The starting design is a 70-residue minibinder that lies across a DUF1292 domain-containing protein from Paenibacillaceae, holding it with a helix, a strand and a tail.

Target sequence: MSVSITEAAMRRDAEGNYVGRTVFTLEGHAAHYEITFFSKKGKEWDYSLSFAGESGNEEQILELDAKLEEDDELFDRLLDAALDAEESDS

Starting binder: QKKIEIKHIKISKAKDYLSQLLKEVKNEDDDDDNDIFILMISFHLEKLEKREDEDEEFYFIFNLKSRKKN

Folding the sequences together gives this model.
Amino acid sequence: MSVSITEAAMRRDAEGNYVGRTVFTLEGHAAHYEITFFSKKGKEWDYSLSFAGESGNEEQILELDAKLEEDDELFDRLLDAALDAEESDS
Amino acid sequence: QKKIEIKHIKISKAKDYLSQLLKEVKNEDDDDDNDIFILMISFHLEKLEKREDEDEEFYFIFNLKSRKKN
Repeated sequence: MSVSITEAAMRRDAEGNYVGRTVFTLEGHAAHYEITFFSKKGKEWDYSLSFAGESGNEEQILELDAKLEEDDELFDRLLDAALDAEESDS
Repeated sequence: QKKIEIKHIKISKAKDYLSQLLKEVKNEDDDDDNDIFILMISFHLEKLEKREDEDEEFYFIFNLKSRKKN
């Protein structure tokens, strides 16, 4: 499954929480996706998944949600893109 | 683990839902687990506030899933 990252960002809020996001596409999927990352200390990450703009195929986003739970390489790639964006933002 | 699915409703309705949910969670503020949930709701609400197509249908899956980055 080929992943193409179109946007990435990571910010710290006033309390020091991490709030990140990665916008991406998947080969064979109709929609752009957005995954949003949240962490207090940068060690454990909570996330949410949505369409980035127009709603796409429901079955495809549910498939992606299940894959994110089991595919650590996909998760880490999306998270690393957001983390790398913070380091470049100076 | 909390899961929110919002699908096939107008963005304006989703804003109303998230605004109400945020108020309810803040009233139940009893530990750190709610802090991350509040942050996630607030982030998504802020994004919806920037949308210009309020009549467009909207879908996302909202989960609290934790992974350690090593």

Nothing here has been tested at the bench: structures and effects on binding are all computed.

The binder's second helix sets I36, L39, M40 and F43 against the target's sheet, around target F38. Its second strand runs along the sheet's edge, where binder I61 pairs backbone to backbone with target L49. Just before that strand, binder Y59 rests on target F51, E58 and I61. After it, the tail's K65, R67 and K69 form salt bridges with acidic residues on the target's helices. All mutations below are in the binder, and the starting design is the first running best.

What happens with F43Y, E57L and I61Y?

Prediction: The design comes out about level with the start and is set aside. In the helix, Y43 keeps the ring's packing and adds a hydrogen bond to target E34. Loop residue L57 loses a backbone hydrogen bond to target S55, while strand residue Y61 trades the pairing with target L49 for a hydrogen bond to target D65. Gains and losses may cancel.

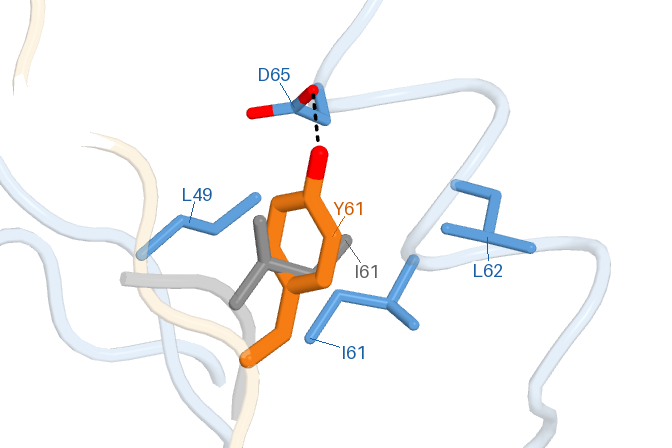
I61Y beside target L49, I61, L62 and D65, with the old side chain gray, the new one orange and the target's residues blue. In every panel, a dashed line is a polar contact in that particular model; a bond that most other predictions lack is treated as absent in the text.

How do N63T and K68G fare?

Prediction: They make no real difference and are not kept. Threonine suits strands, and T63 pairs with the backbone of target Y47, which N63 only brushes, though binder I61 slips off target L62. In the tail, G68 removes a lysine that has little hold on target K43 and E44.

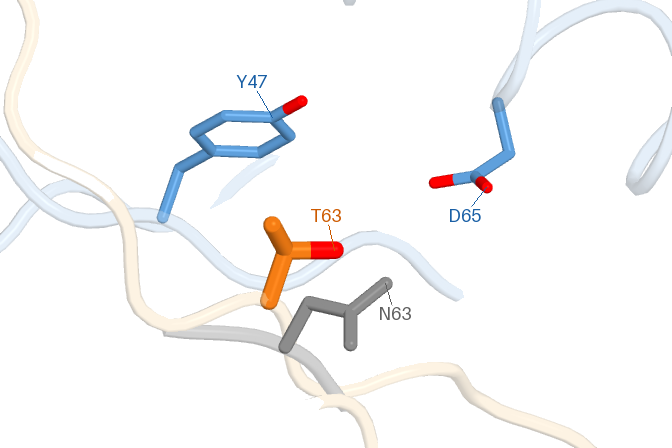
N63T with target Y47 and D65.

What about K47R with L64M?

Prediction: The result is a tie, so the start stays. Each mutation preserves its position's chemistry: R47 in the helix still forms a salt bridge with target E34, and M64 in the strand still leans on target D46.

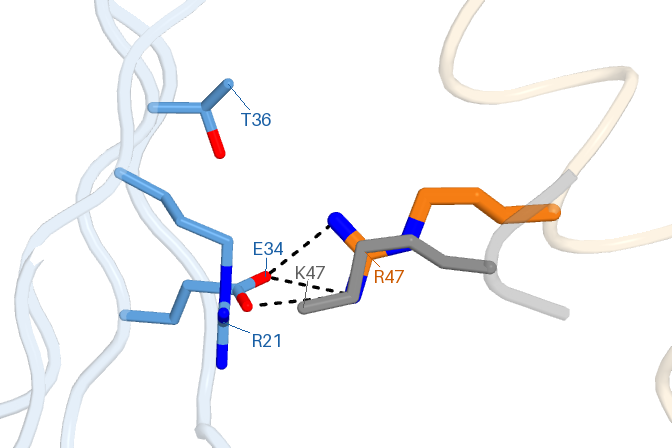
K47R near target R21, E34 and T36.

Where do H44N and K69R leave the binder?

Prediction: It lands about even with the running best, and neither mutation is retained. The shorter N44 loses the helix's hydrogen bond to target S48, while binder K47 gains one to target S50. In the tail, R69 keeps the salt bridge to target D80 and contact with L83, but lets go of target K43 and L79. The lost contacts seem dispensable here.

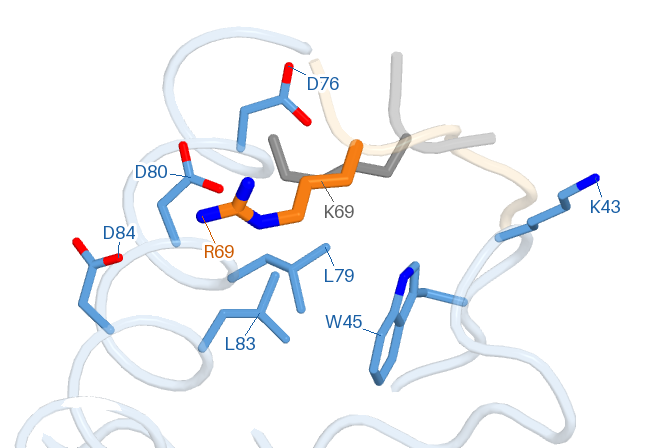
K69R among target K43, L79, D80 and L83.

Suppose the mutations are K7R, I61V and K65V?

Prediction: Neither ahead nor behind, this design leaves the start in place. V65 gives up the tail's salt bridges to target D65 and E69, but loop residue R7 forms one with target E58, and binder K3 takes up target E69, perhaps in compensation. V61 preserves the strand pairing, though it no longer reaches target L62.

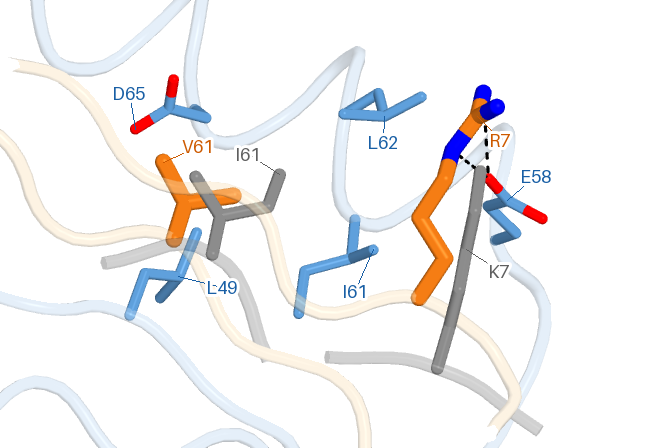
I61V and K7R with target L49, E58, L62 and D65.

What follows from M40E and K69M?

Prediction: The design comes out far behind and is dropped. It cannot be placed reliably on the target, so only the old contacts offer clues. M40 lies against target F38 and Y47, where a glutamate would probably pay heavily for burying its charge. M69 cannot keep the tail's salt bridge to target D80. Either mutation, or both, could be responsible.

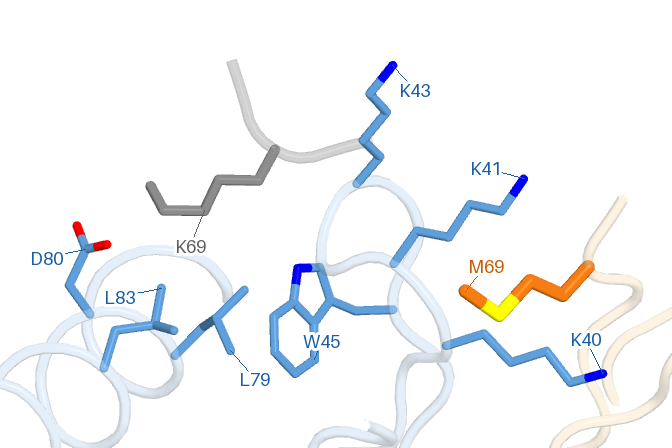
K69M, laid onto the earlier design's pose, near target K43, L79, D80 and L83.

How does the binder respond to E5H, D32L and K47H?

Prediction: Its standing hardly moves, and the start remains the running best. In the first strand, H5 only grazes target L62, as E5 does. In the helix, L32 settles against target K40, while H47 loses the salt bridge to target E34. That bridge may matter little, or new contacts, such as binder K3 with target E69, may cover for it.

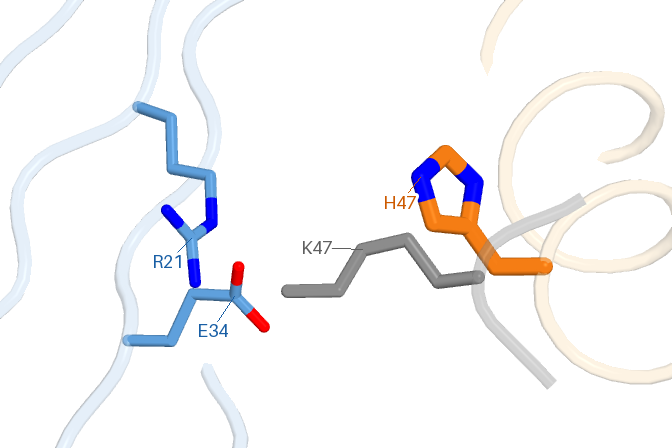
K47H beside target R21 and E34.

What do F62Q and K65L do together?

Prediction: They put the design behind and are discarded. The new arrangement is uncertain, but the mutations remove the strand's aromatic ring from target S48 and the tail's charge from target D65 and E69. Since an earlier design tolerates K65V, suspicion leans toward F62Q, although nothing isolates it.

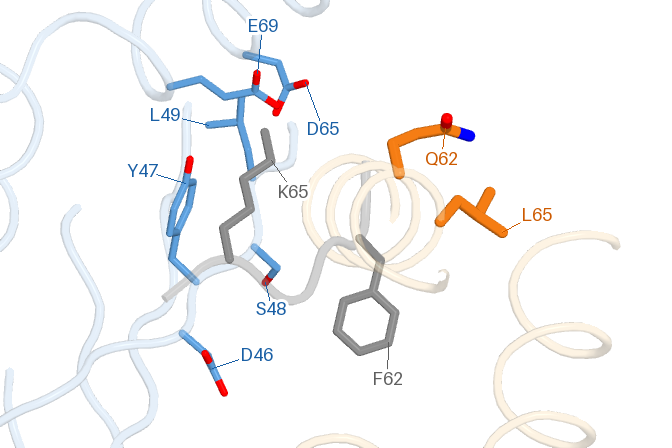
K65L and F62Q, laid onto the earlier design's pose, with target Y47, S48, D65 and E69.

And if I36K and M40I accompany I61Y?

Prediction: This combination falls behind, so the start holds. K36 and I40 both touch target F38 and D46, but the old contacts with target K40 and Y47 go, and binder L64 leaves target D46. Y61 lies against target L49, I61, L62 and D65 without the backbone pairing. Because I61Y also appears in a level design, the helix mutations are the likelier cause: lysine brings charge into a packed patch, and branched isoleucine lacks methionine's reach.

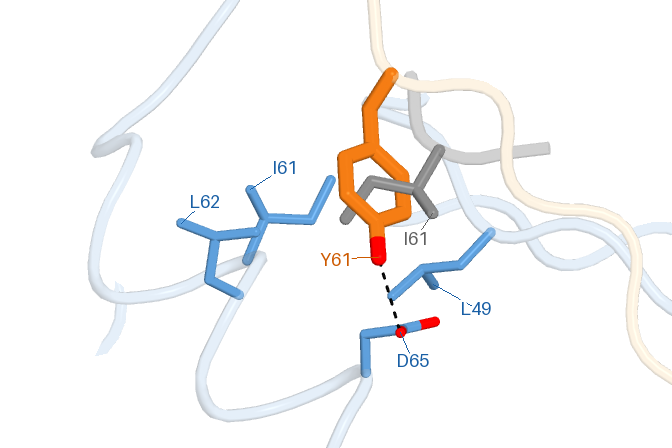
I61Y with target L49, I61, L62 and D65.

What is the effect of R51N and E56Q?

Prediction: The two designs are about equal, and nothing is carried forward. Both positions lie in a loop at the margin of the interface. Residue 51 has no lasting contact in either form, and residue 56 merely shifts a glancing touch from target E54 to G53.

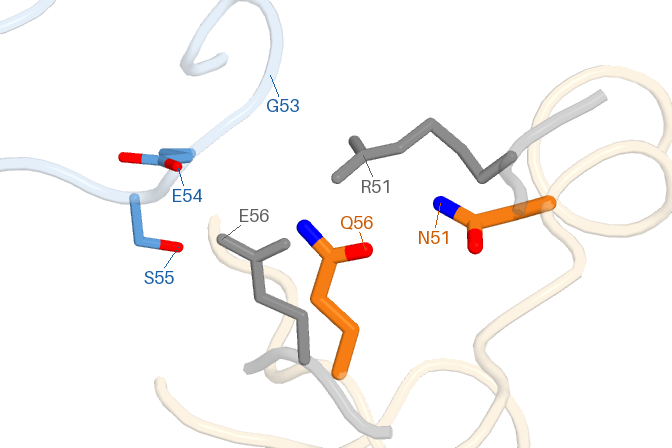
E56Q and R51N with target G53, E54 and S55.

How does a design with I36E and H44S compare?

Prediction: It comes out behind and is not kept. With no dependable model of the new complex, the explanation is tentative. E36 would put a negative charge where isoleucine rests against target K40 and the acidic D46, and S44 may be too short to reach target S48. The earlier tolerance of H44N points more toward position 36.

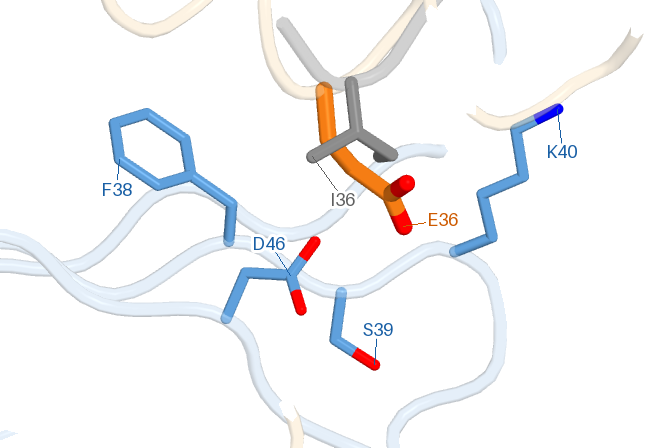
I36E among target F38, S39, K40 and D46.

What comes of H8P, F43Y and Y59F?

Prediction: The design comes out ahead and becomes the running best, with all three mutations carried forward. Lacking the hydroxyl, loop residue F59 keeps target F51, E58 and I61 and adds L62, plausibly a closer match to this largely nonpolar patch. P8, in another loop, rests on target E58, which histidine only skims. Y43 covers target V19, T36 and F38 just as phenylalanine does. Elsewhere, binder K3 gains a salt bridge to target E69 and binder I36 reaches target F38. The credit cannot be divided among the three.

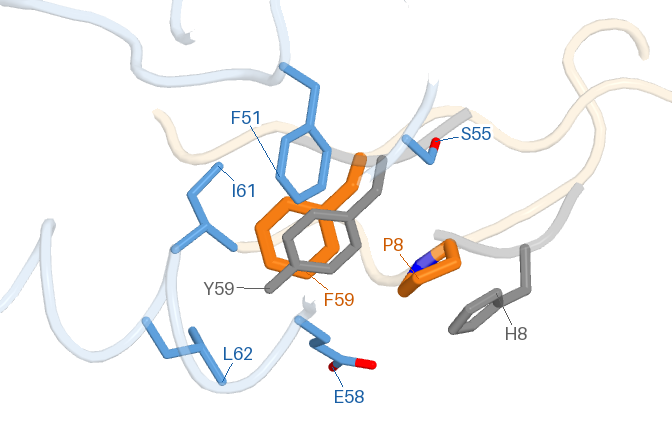
Y59F and H8P with target F51, E58, I61 and L62.

Where do I11L and K65N take this design?

Prediction: They move it ahead, and both join the running best. L11, in the first helix, stays clear of the target, like the isoleucine it replaces. N65 keeps the backbone hydrogen bond to target D46 but loses the salt bridge to target E69. These local contacts do not explain the gain, though new packing of binder M40 on target D46 and binder F60 on target S50 may contribute.

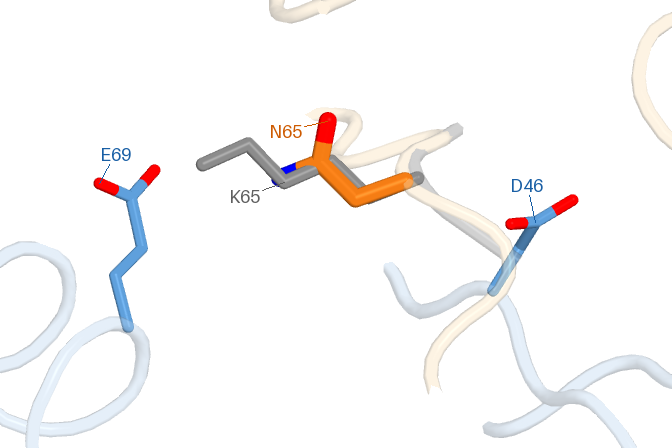
K65N beside target D46 and E69.

What about E5I paired with K68E?

Prediction: Ahead of the running best, this design takes its place. I5 touches target L62, as E5 does by this stage, and a nonpolar, strand-favoring side chain plausibly suits that leucine better. Binder S66 also gains a hydrogen bond to target D46. E68, however, replaces packing against target E44 with a nearby like charge, so the pair may succeed despite it.

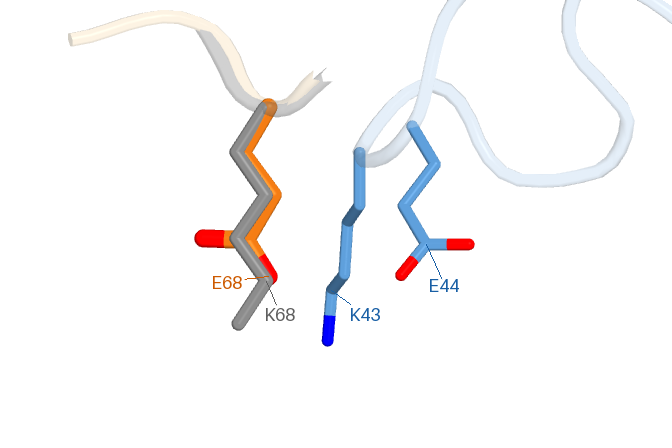
K68E near target K43 and E44.

How do K2R and K7G play out?

Prediction: The pair comes out ahead and is carried forward. Position 2, in the first strand, makes no stable contact before or after, and G7 removes a salt bridge that K7 now makes with target E58. The contacts do not account for this result. Glycine might ease the loop's geometry, but that is conjecture.

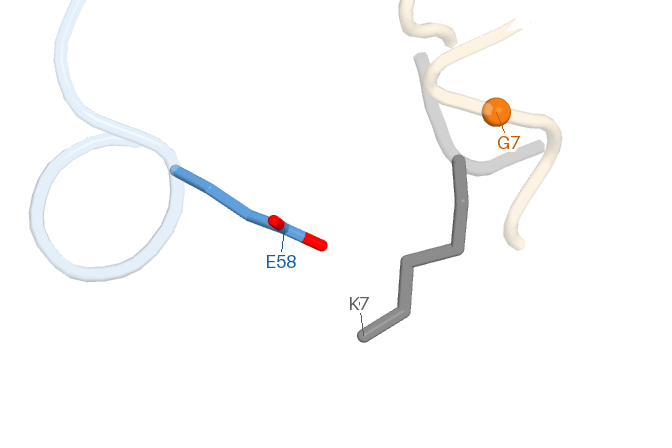
K7G with target E58.

Suppose D53N and E57K are added?

Prediction: The comparison is a draw, and the running best stands. Loop residue 53 stays off the target, and K57 keeps the hydrogen bond to target S55. That bond uses the backbone, which may be why reversing the side chain's charge matters so little.

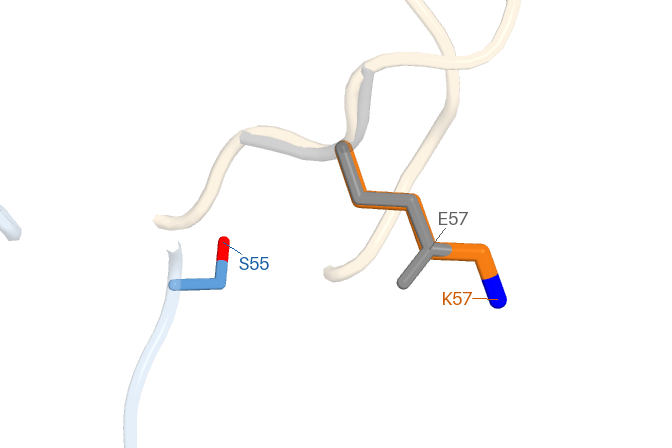
E57K beside target S55.

What happens with E49S and E56K?

Prediction: Little changes, so neither is adopted. Helix residue 49 has no settled partner on the target in either form. In the loop, K56 gains a hydrogen bond to the backbone of target G53, apparently too peripheral to count for much.

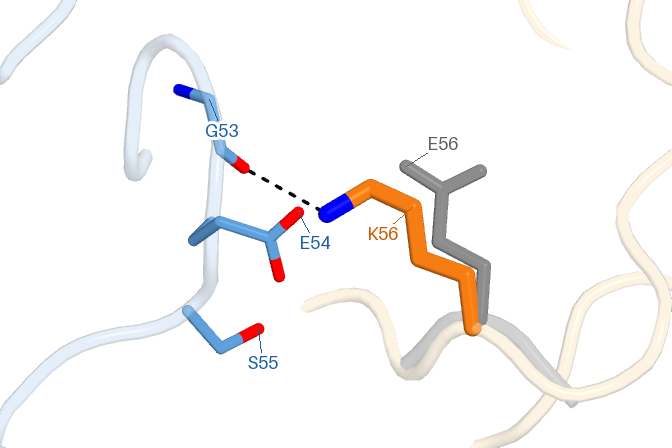
E56K near target G53, E54 and S55.

The best design overall carries K2R, E5I, K7G, H8P, I11L, F43Y, Y59F, K65N and K68E. It comes out far ahead of the start in the prediction, with a confidently modelled interface.

Final binder: QRKIIIGPIKLSKAKDYLSQLLKEVKNEDDDDDNDIFILMISYHLEKLEKREDEDEEFFFIFNLNSREKN

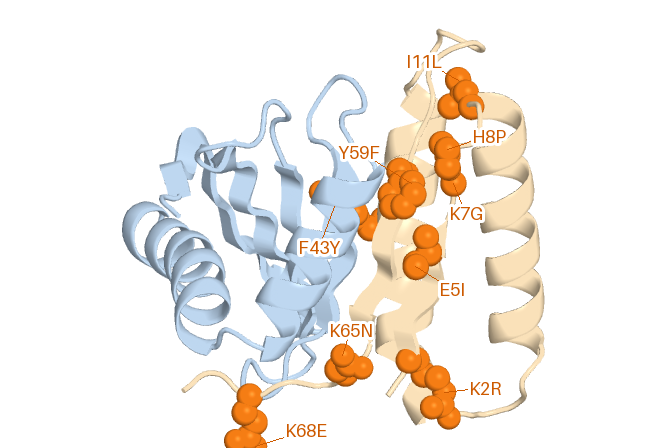
The whole final complex, with the target pale blue, the binder pale orange and the side chains that differ from the start as orange spheres.

What, then, does this target want from a binder? The predictions favor a nonpolar helix face over target F38, built from binder I36, L39, M40 and an aromatic ring at 43, either phenylalanine or tyrosine. They favor a strand that pairs with target L49 and Y47 through binder positions 61 and 63, with F62 on target S48. Nonpolar side chains near target L62, namely binder F59 and I5, also feature in designs that come out ahead, though neither is tested alone. Positive charges at binder K3, R67 and K69 meet the target's acidic D65, E69, D72 and D80, whereas the salt bridges from binder positions 7, 47 and 65 appear expendable.

The main thing to avoid, by these predictions, is charge at binder positions 36 and 40, since every design that puts it there falls behind. Removing the ring at 62 or the charge at 69 also calls for caution, although each of these warnings rests on mutations made in combination. Changing the peripheral loop from binder 51 to 57 brings little predicted benefit.